The target is carbon monoxide dehydrogenase from Ardenticatena maritima, possibly a single domain of it.

Target sequence: MIRINGEHIVPGPRERVYALLQDPDFLAQAIPGVKNLQRVDDTTYEAELTLGVGPIRGTFQGRVRLADQNPPESFSLHLEGQGSVGFVKGVGRITLEEVPEGTRLVYEGESEAGGRIAQVGQRLIQSVARKMISDGLKKLDEAVQSA

Starting binder: SIFGDLTLEQVSIALRLLLLLTKISVKKGNYILAGKYLAIFVLIVKAHADDYDDEELDEAFIDFFDNITEEEYAKLSKAYRVAYDEYYEKYVNQ

Backbone model:
């Protein structure tokens, strides 16, 4: 079980942050290695994703489903992916709170991985995931400020 | 396994040395040796996932892979997989 949590202050209004996090155009640029991101219905996205943890890298066919939406405050993500080097699946929750500096984004999630990608272990997987989230949050900050 | 029998001080020293030796081996074009060092690195990290944490080292690990060429990555990844499977069977899955 791989667990990840954290928080970040986004310098923009909560409603705009919420909208960007559900905008496929933004998500496609913010998630590294994502290709062919498509909304397939009101709550579901499919994508091809290239992921690596150190010496193990592969392409996954992924699906993300939005759930428990409470705009503009919170929503959950259910994700899964399958590929040549294994599988990943998980659930996450994002909560947005108005603060004087903008929006406090709190994220938490759990996931599991199997196959050769899981071979590198939880710690390195968590570290790569934290970097991916950090990079995505930087792009969110930029997107909020550029419009 | 023998990878789990290290003290935390030994883990810290070993991981830093193994990452450095991996980097040096790649620069010298010795991917078989680089793969062996990296396999040992990963096995130690896995054995100590619950009791050893070092953000600076993890950042260095990620940074290393971000800064090698695709050709170097492919050769290193192949060598790593061979070494890891051998060491896992010999020293972990006994």
């Amino acid at each position: 079980m791989i667990r990840i949590n954290g928080e970040h202050i986004v310098p923009g209004p909560r409603e705009r942050v919420y909208a960007l996090l559900q905008d496929p155009d933004f998500l496609a640029q913010a998630i590294p290695g994502v290709k062919n991101l498509q909304r397939v219905d009101d709550t579901t996205y499919e994508a091809e994703l290239t992921l690596g943890v150190g010496p193990i890298r592969g392409t996954f066919q992924g699906r993300v489903r939005l759930a428990d939406q409470n705009p503009p405050e919170s929503f959950s993500l259910h994700l899964e992916g399958q590929g040549s080097v294994g599988f990943v699946k998980g659930v996450g929750r994002i909560t947005l709170e108005e603060v004087p500096e903008g929006t406090r984004l709190v994220y938490e999630g759990e996931s599991e991985a199997g196959g050769r990608i899981a071979q590198v272990g939880q710690r390195l997987i968590q570290s790569v995931a934290r970097k991916m989230i950090s990079d995505g949050l930087k792009k969110l900050d930029e997107a909020v400020q550029s419009a | 396994s023998i990878f789990g029998d290290l003290t935390l001080e030994q883990v810290s020293i070993a991981l830093r040395l193994l990452l450095l030796l991996t980097k040096i081996s790649v620069k010298k074009g010795n991917y078989i040796l680089a793969g062996k060092y990296l396999a040992i690195f990963v096995l130690i990290v896995k054995a100590h996932a619950d009791d050893y944490d070092d953000e600076e080292l993890d950042e260095a690990f990620i940074d290393f892979f971000d800064n090698i060429t695709e050709e170097e990555y492919a050769k290193l990844s192949k060598a790593y997989r061979v070494a890891y499977d051998e060491y896992y069977e010999k020293y972990v899955n006994q």

All the structures and outcomes that follow are a model's predictions, and none has been checked by experiment.

We begin with the binder mutations D58N and Y84M. D58, on helix 3, forms a salt bridge with target R123 and a hydrogen bond with target S127, while Y84, on helix 4, rests against target Q119. Our model suggests that the pair hinders recognition compared with the parent, meaning the best design so far. N58 keeps the hydrogen bond, but binder D53 takes over the salt bridge. M84 only grazes Q119, and binder Y80 lets go of it too, which may explain the cost.

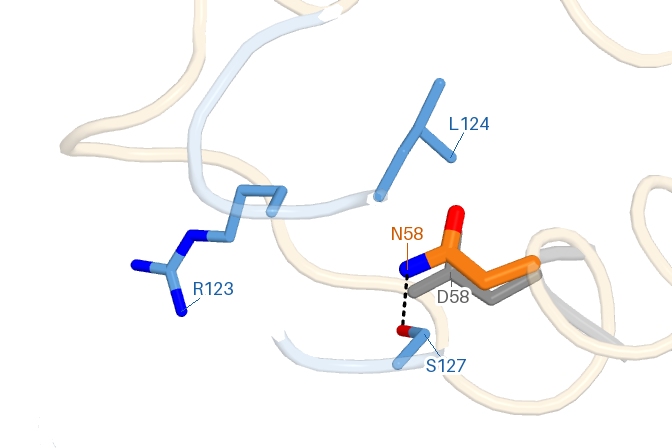
D58N beside target R123, L124 and S127, with the old side chain gray, the new one orange and the target blue. Here and below, any dashes link polar atoms that lie close in one sampled model; the discussion ignores those that don't recur across predictions.

Next come V42I and R81F. V42, on helix 2, touches target V120, and R81 lies against target I56 and the like-charged R116. For this binder, the pair is predicted to be binding-neutral, so the parent stays. Both replacements keep their partners. Removing the charge repulsion may help, but binder K46 loses its hydrogen bond to the target's Q119 backbone.

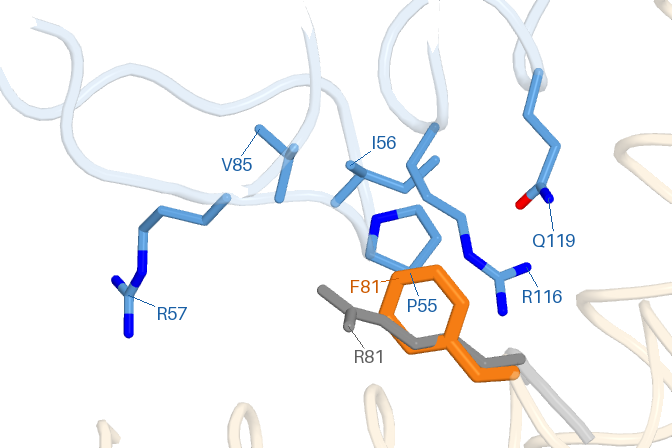
R81F among target P55, I56, R57, V85, R116 and Q119.

Now take D66P and Y73N. D66 brushes target K131, while Y73, on helix 4, lies along the target's G54–R57 stretch and hydrogen-bonds to its backbone. Looking at these mutations, the predicted binding verdict is strongly unfavorable. The model cannot place the binder reliably, so we can only infer that proline strains helix 3 or that asparagine is a poor substitute for the ring.

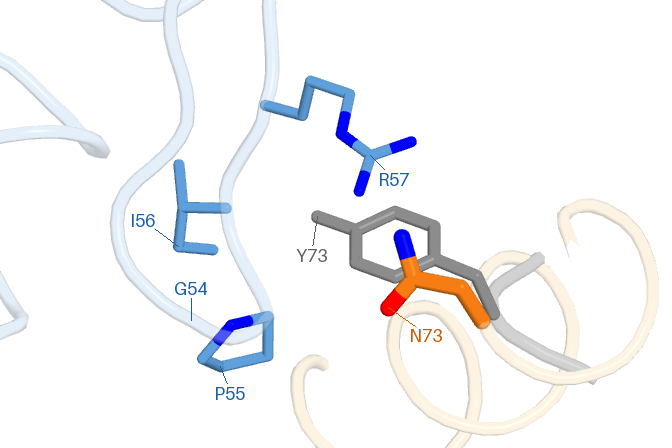
Y73N laid onto the parent's pose, with target G54, P55, I56 and R57.

The next step pairs D58E with Y73W, changing the contacts with target R123 and S127 and with the G54–R57 stretch. Our model suggests that this greatly hinders recognition. The binder docks differently, with E58 against target P55 and R57, and W73 against R116, Q119 and V120. Two bulkier residues together may not fit the original arrangement, but we cannot blame either alone.

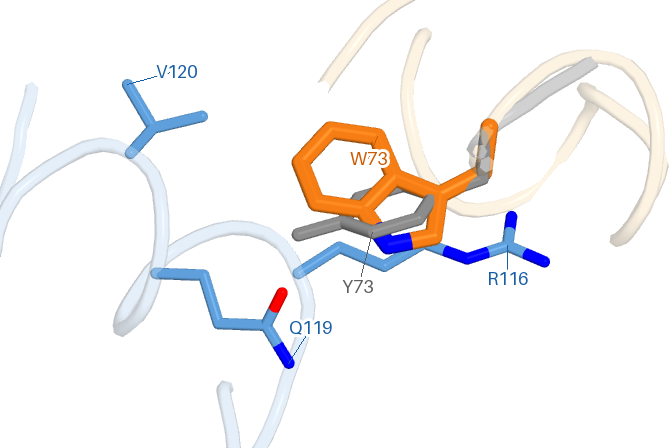
Y73W near target R116, Q119 and V120, with the parent laid onto the variant's pose.

We turn to Y80F and Y84S. Y80 covers target P55 and I56 and hydrogen-bonds to Q119, which Y84 also touches. For this binder, the pair is expected to hinder binding. F80 keeps P55 and I56 but leaves Q119, and the small S84 scarcely reaches it. Uncovering Q119 is again a plausible cause.

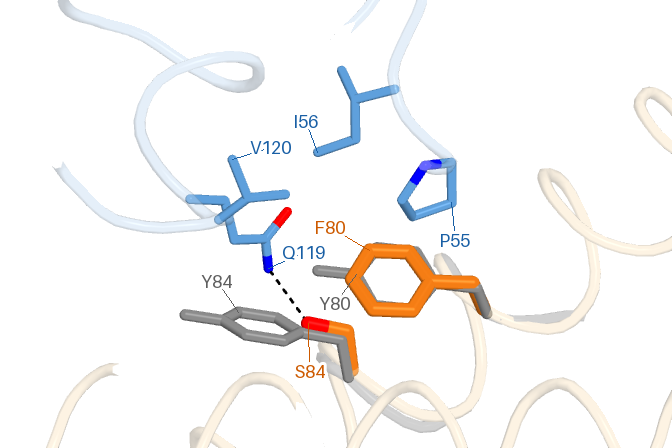
Y80F and Y84S with target P55, I56, Q119 and V120.

F65Y and Y73T both change rings that sit on target G54 and P55. Looking at this pair, the computed binding verdict is strongly unfavorable, and no trustworthy placement emerges. Threonine probably covers too little of the loop, and the added hydroxyl at 65 may be hard to accommodate.

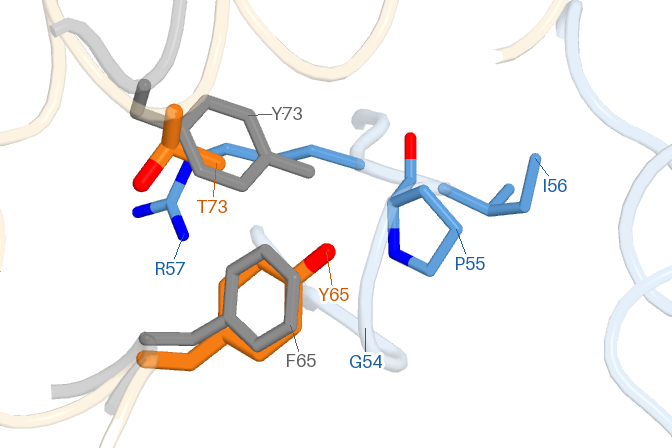
Y73T and F65Y with target G54, P55, I56 and R57.

Now consider F41M and Y84D. F41, on helix 2, just reaches target L124, and Y84 leans on Q119. Our model suggests that these mutations severely hinder recognition, leaving the docking uncertain. Aspartate removes the ring beside Q119, and methionine might disturb the binder's own packing.

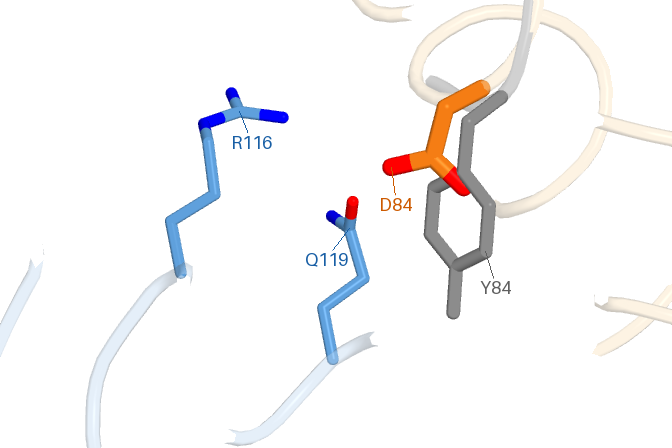
Y84D laid onto the parent's pose, with target R116 and Q119.

F41V and Y73R revisit the light touch on target L124 and the ring along G54–R57. For this binder, the pair is predicted to hinder binding greatly. V41 has no lasting target contact. R73 retains a hydrogen bond to the G54 backbone but leaves P55 and brings a positive charge beside target R57, where repulsion seems likely.

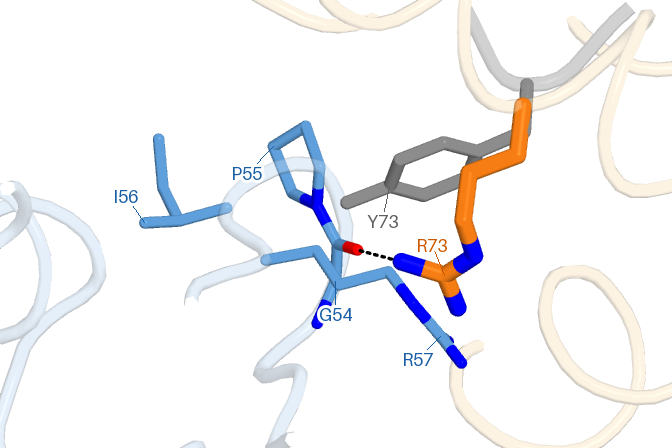
Y73R with target G54, P55, I56 and R57.

Next we combine V42I and Y80W. V42 touches target V120, and Y80 meets P55, I56 and Q119. Looking at this step, the predicted binding verdict is favorable, and the variant becomes the parent. I42 now reaches P55 as well as V120. W80 covers P55 and I56 and gives up Q119, but binder Y84 gains a hydrogen bond to that residue's backbone. Fuller nonpolar packing around P55 may be the benefit.

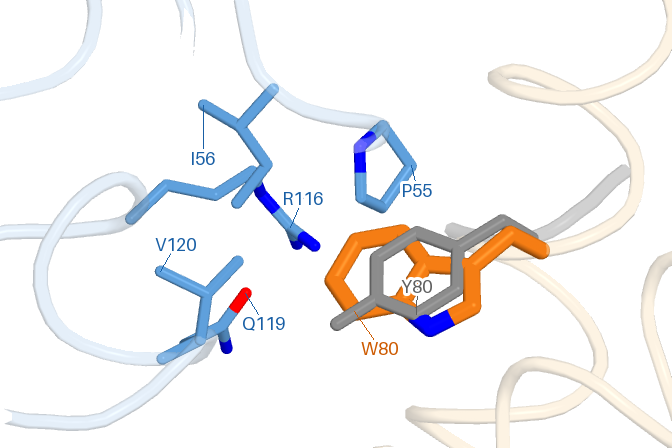
Y80W with target P55, I56, R116, Q119 and V120.

We move to L15E and L57V. L15, on helix 1, has no persistent target contact, and L57, on helix 3, skims target R123. Our model suggests that the pair enhances recognition, and we carry both forward. E15 forms a salt bridge with R123, while V57 still only skims it. Binder D58 also settles against R123, and binder F61 reaches target V53. The added charge pairing is the likeliest reason, though it is not tested alone.

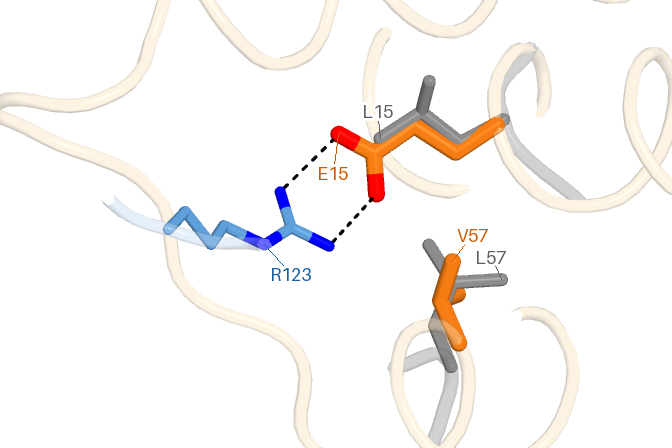
L15E and L57V beside target R123.

W80F and Y84F alter the ring on target P55 and I56 and the tyrosine bonded to the Q119 backbone. For this binder, the pair is modelled as binding-neutral, and is not kept. Both phenylalanines preserve the packing, although the hydrogen bond goes. Aromatic cover seems to matter more here than the hydroxyl.

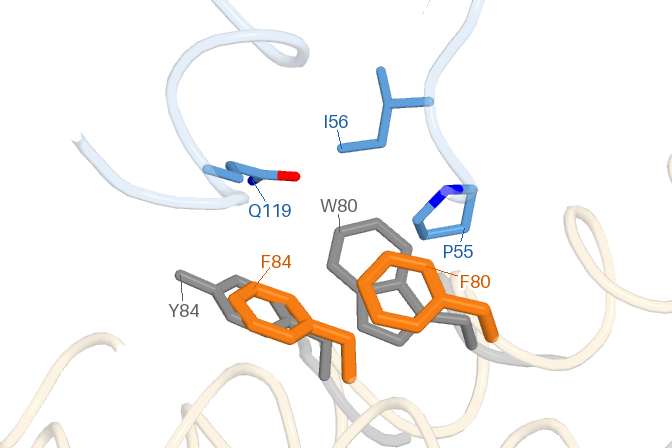
W80F and Y84F with target P55, I56 and Q119.

E15A and R81A trim the residue paired with target R123 and the one lying against target R116. Looking at these mutations, the expected binding verdict is unfavorable. A15 loses the salt bridge, and A81 hardly reaches R116. Binder backbone groups at 52 and 54 pick up R123, apparently without compensating. This fits a useful role for E15, though lost packing at 81 could contribute.

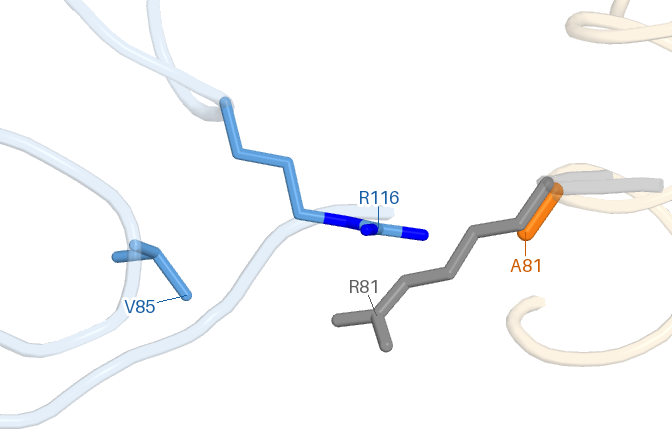
R81A with target V85 and R116.

Now we try I42V and K46R. I42 touches target P55 and V120, while K46, also on helix 2, lies along Q119–G121 and hydrogen-bonds to the Q119 backbone. Our model suggests that the pair leaves recognition about the same, so the parent stands. Arginine reproduces lysine's contacts, and V42 gives up P55 at no evident net cost.

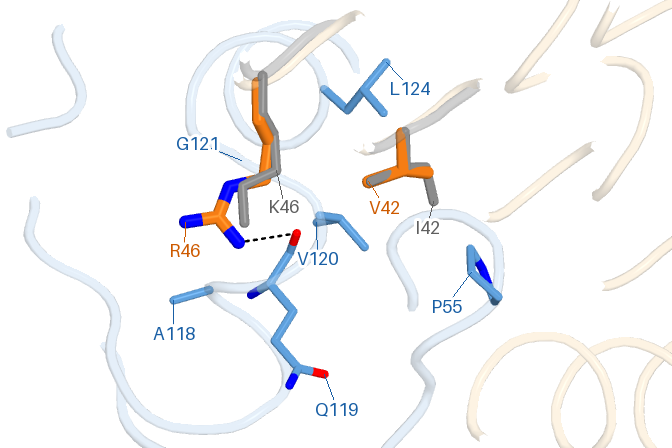
K46R and I42V with target P55, A118, Q119, V120, G121 and L124.

K46Q and F65L change that same lysine on target Q119–G121 and the ring on G54 and P55. For this binder, the pair is predicted to hinder binding severely. With no dependable structure to inspect, we can only suspect that 46 needs a long, positive side chain, that 65 needs its ring, or both.

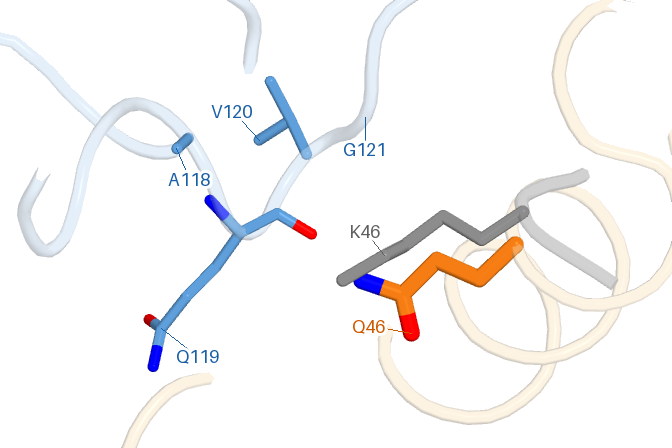
K46Q laid onto the parent's pose, with target A118, Q119, V120 and G121.

Next are Y73F and D85S. Y73 hydrogen-bonds to the target's G54–R57 backbone, and binder D85 forms a salt bridge with target R116. Looking at this pair, the predicted binding verdict is neutral, and we keep the parent. Both polar interactions disappear, yet F73 still lies on P55 and R57. The ring therefore seems to be what counts at 73, and the salt bridge looks dispensable.

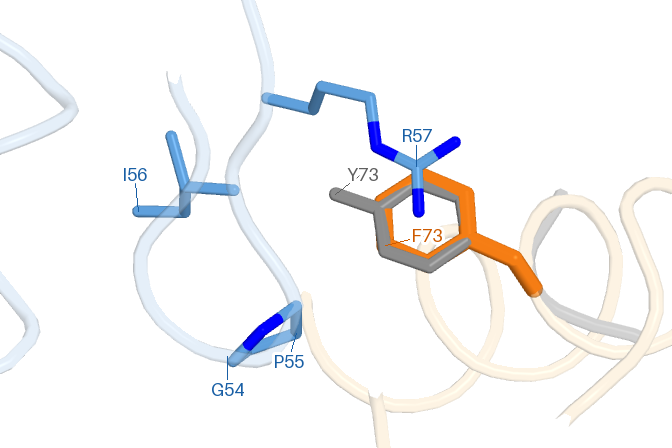
Y73F with target G54, P55, I56 and R57.

Consider V45L and Y73W. V45, on helix 2, touches target R123 and L124, and Y73 rests on P55 and R57. Our model suggests that these mutations have little effect on recognition, so neither is adopted. L45 keeps its partners, and W73 covers P55–R57 while bonding to the G54 backbone. Tryptophan can evidently fit, so its earlier showing may reflect D58E or the different parent.

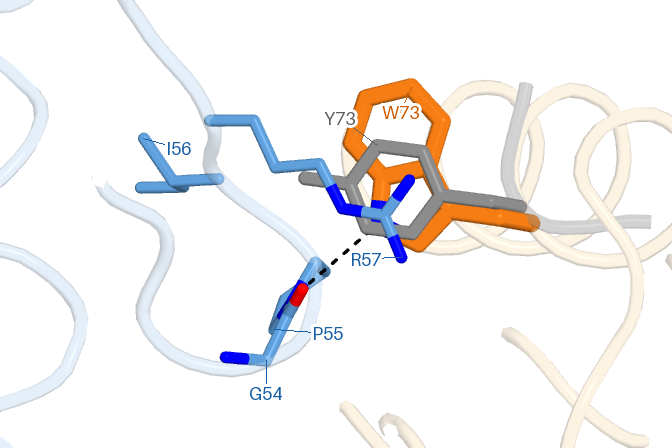
Y73W with target G54, P55, I56 and R57.

D58F and F65Y replace the aspartate bonded to target R123 and S127 and the phenylalanine on G54 and P55. For this binder, the pair is expected to hinder binding greatly. The binder shifts, with F58 against R123, L124 and S127 but unable to make the polar bonds, while Y65 keeps its contacts. Those lost bonds may be responsible, as may crowding by either residue.

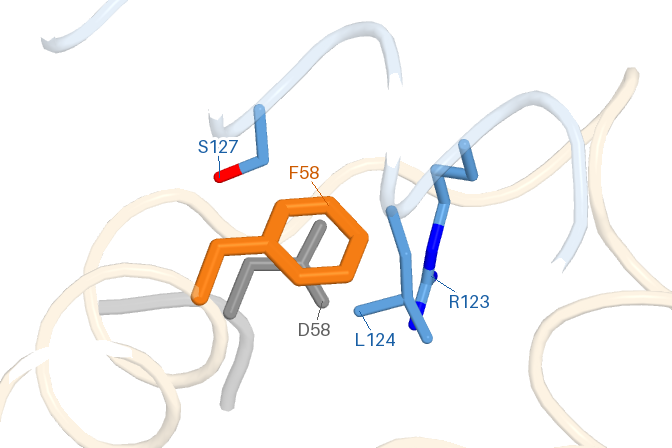
D58F with target R123, L124 and S127.

The best design overall carries L15E, V42I, L57V and Y80W. It is predicted to bind far better than the start, and the model is confident in its interface.

Final binder: SIFGDLTLEQVSIAERLLLLLTKISVKKGNYILAGKYLAIFILIVKAHADDYDDEEVDEAFIDFFDNITEEEYAKLSKAWRVAYDEYYEKYVNQ

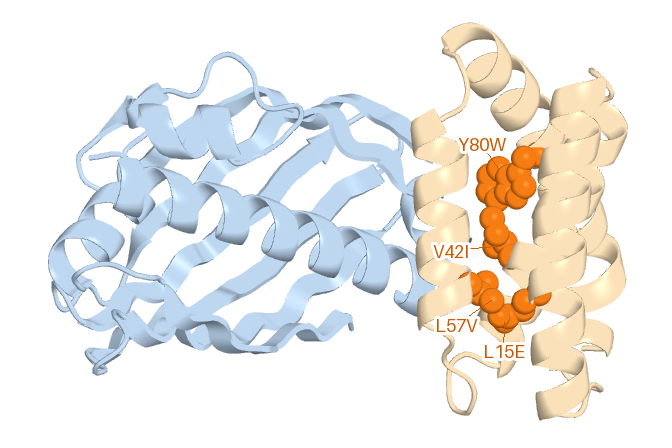
The whole final complex, with the target pale blue, the binder pale orange and the side chains that differ from the start as orange spheres.

So what does this target want? The predictions favor nonpolar cover around its V53–R57 stretch, from binder L38, I42, F61, F65 and aromatic rings at 73 and 80. Along the target's Q119–K131 stretch, they favor a ring at binder position 84, lysine or arginine at 46, and aliphatic side chains at 42, 45 and 62. Target R123 is best met by acidic residues, here binder E15, D53 and D58. Binder E70 pairs with target R57 but is untested, while the salt bridge from D85 and the hydroxyls at 73, 80 and 84 appear optional.

The predictions argue against small or charged replacements for the rings at 73 and 84, and against disturbing F41, D58 or F65. Because every step changes two residues, these warnings are firmer for the combinations than for any single mutation.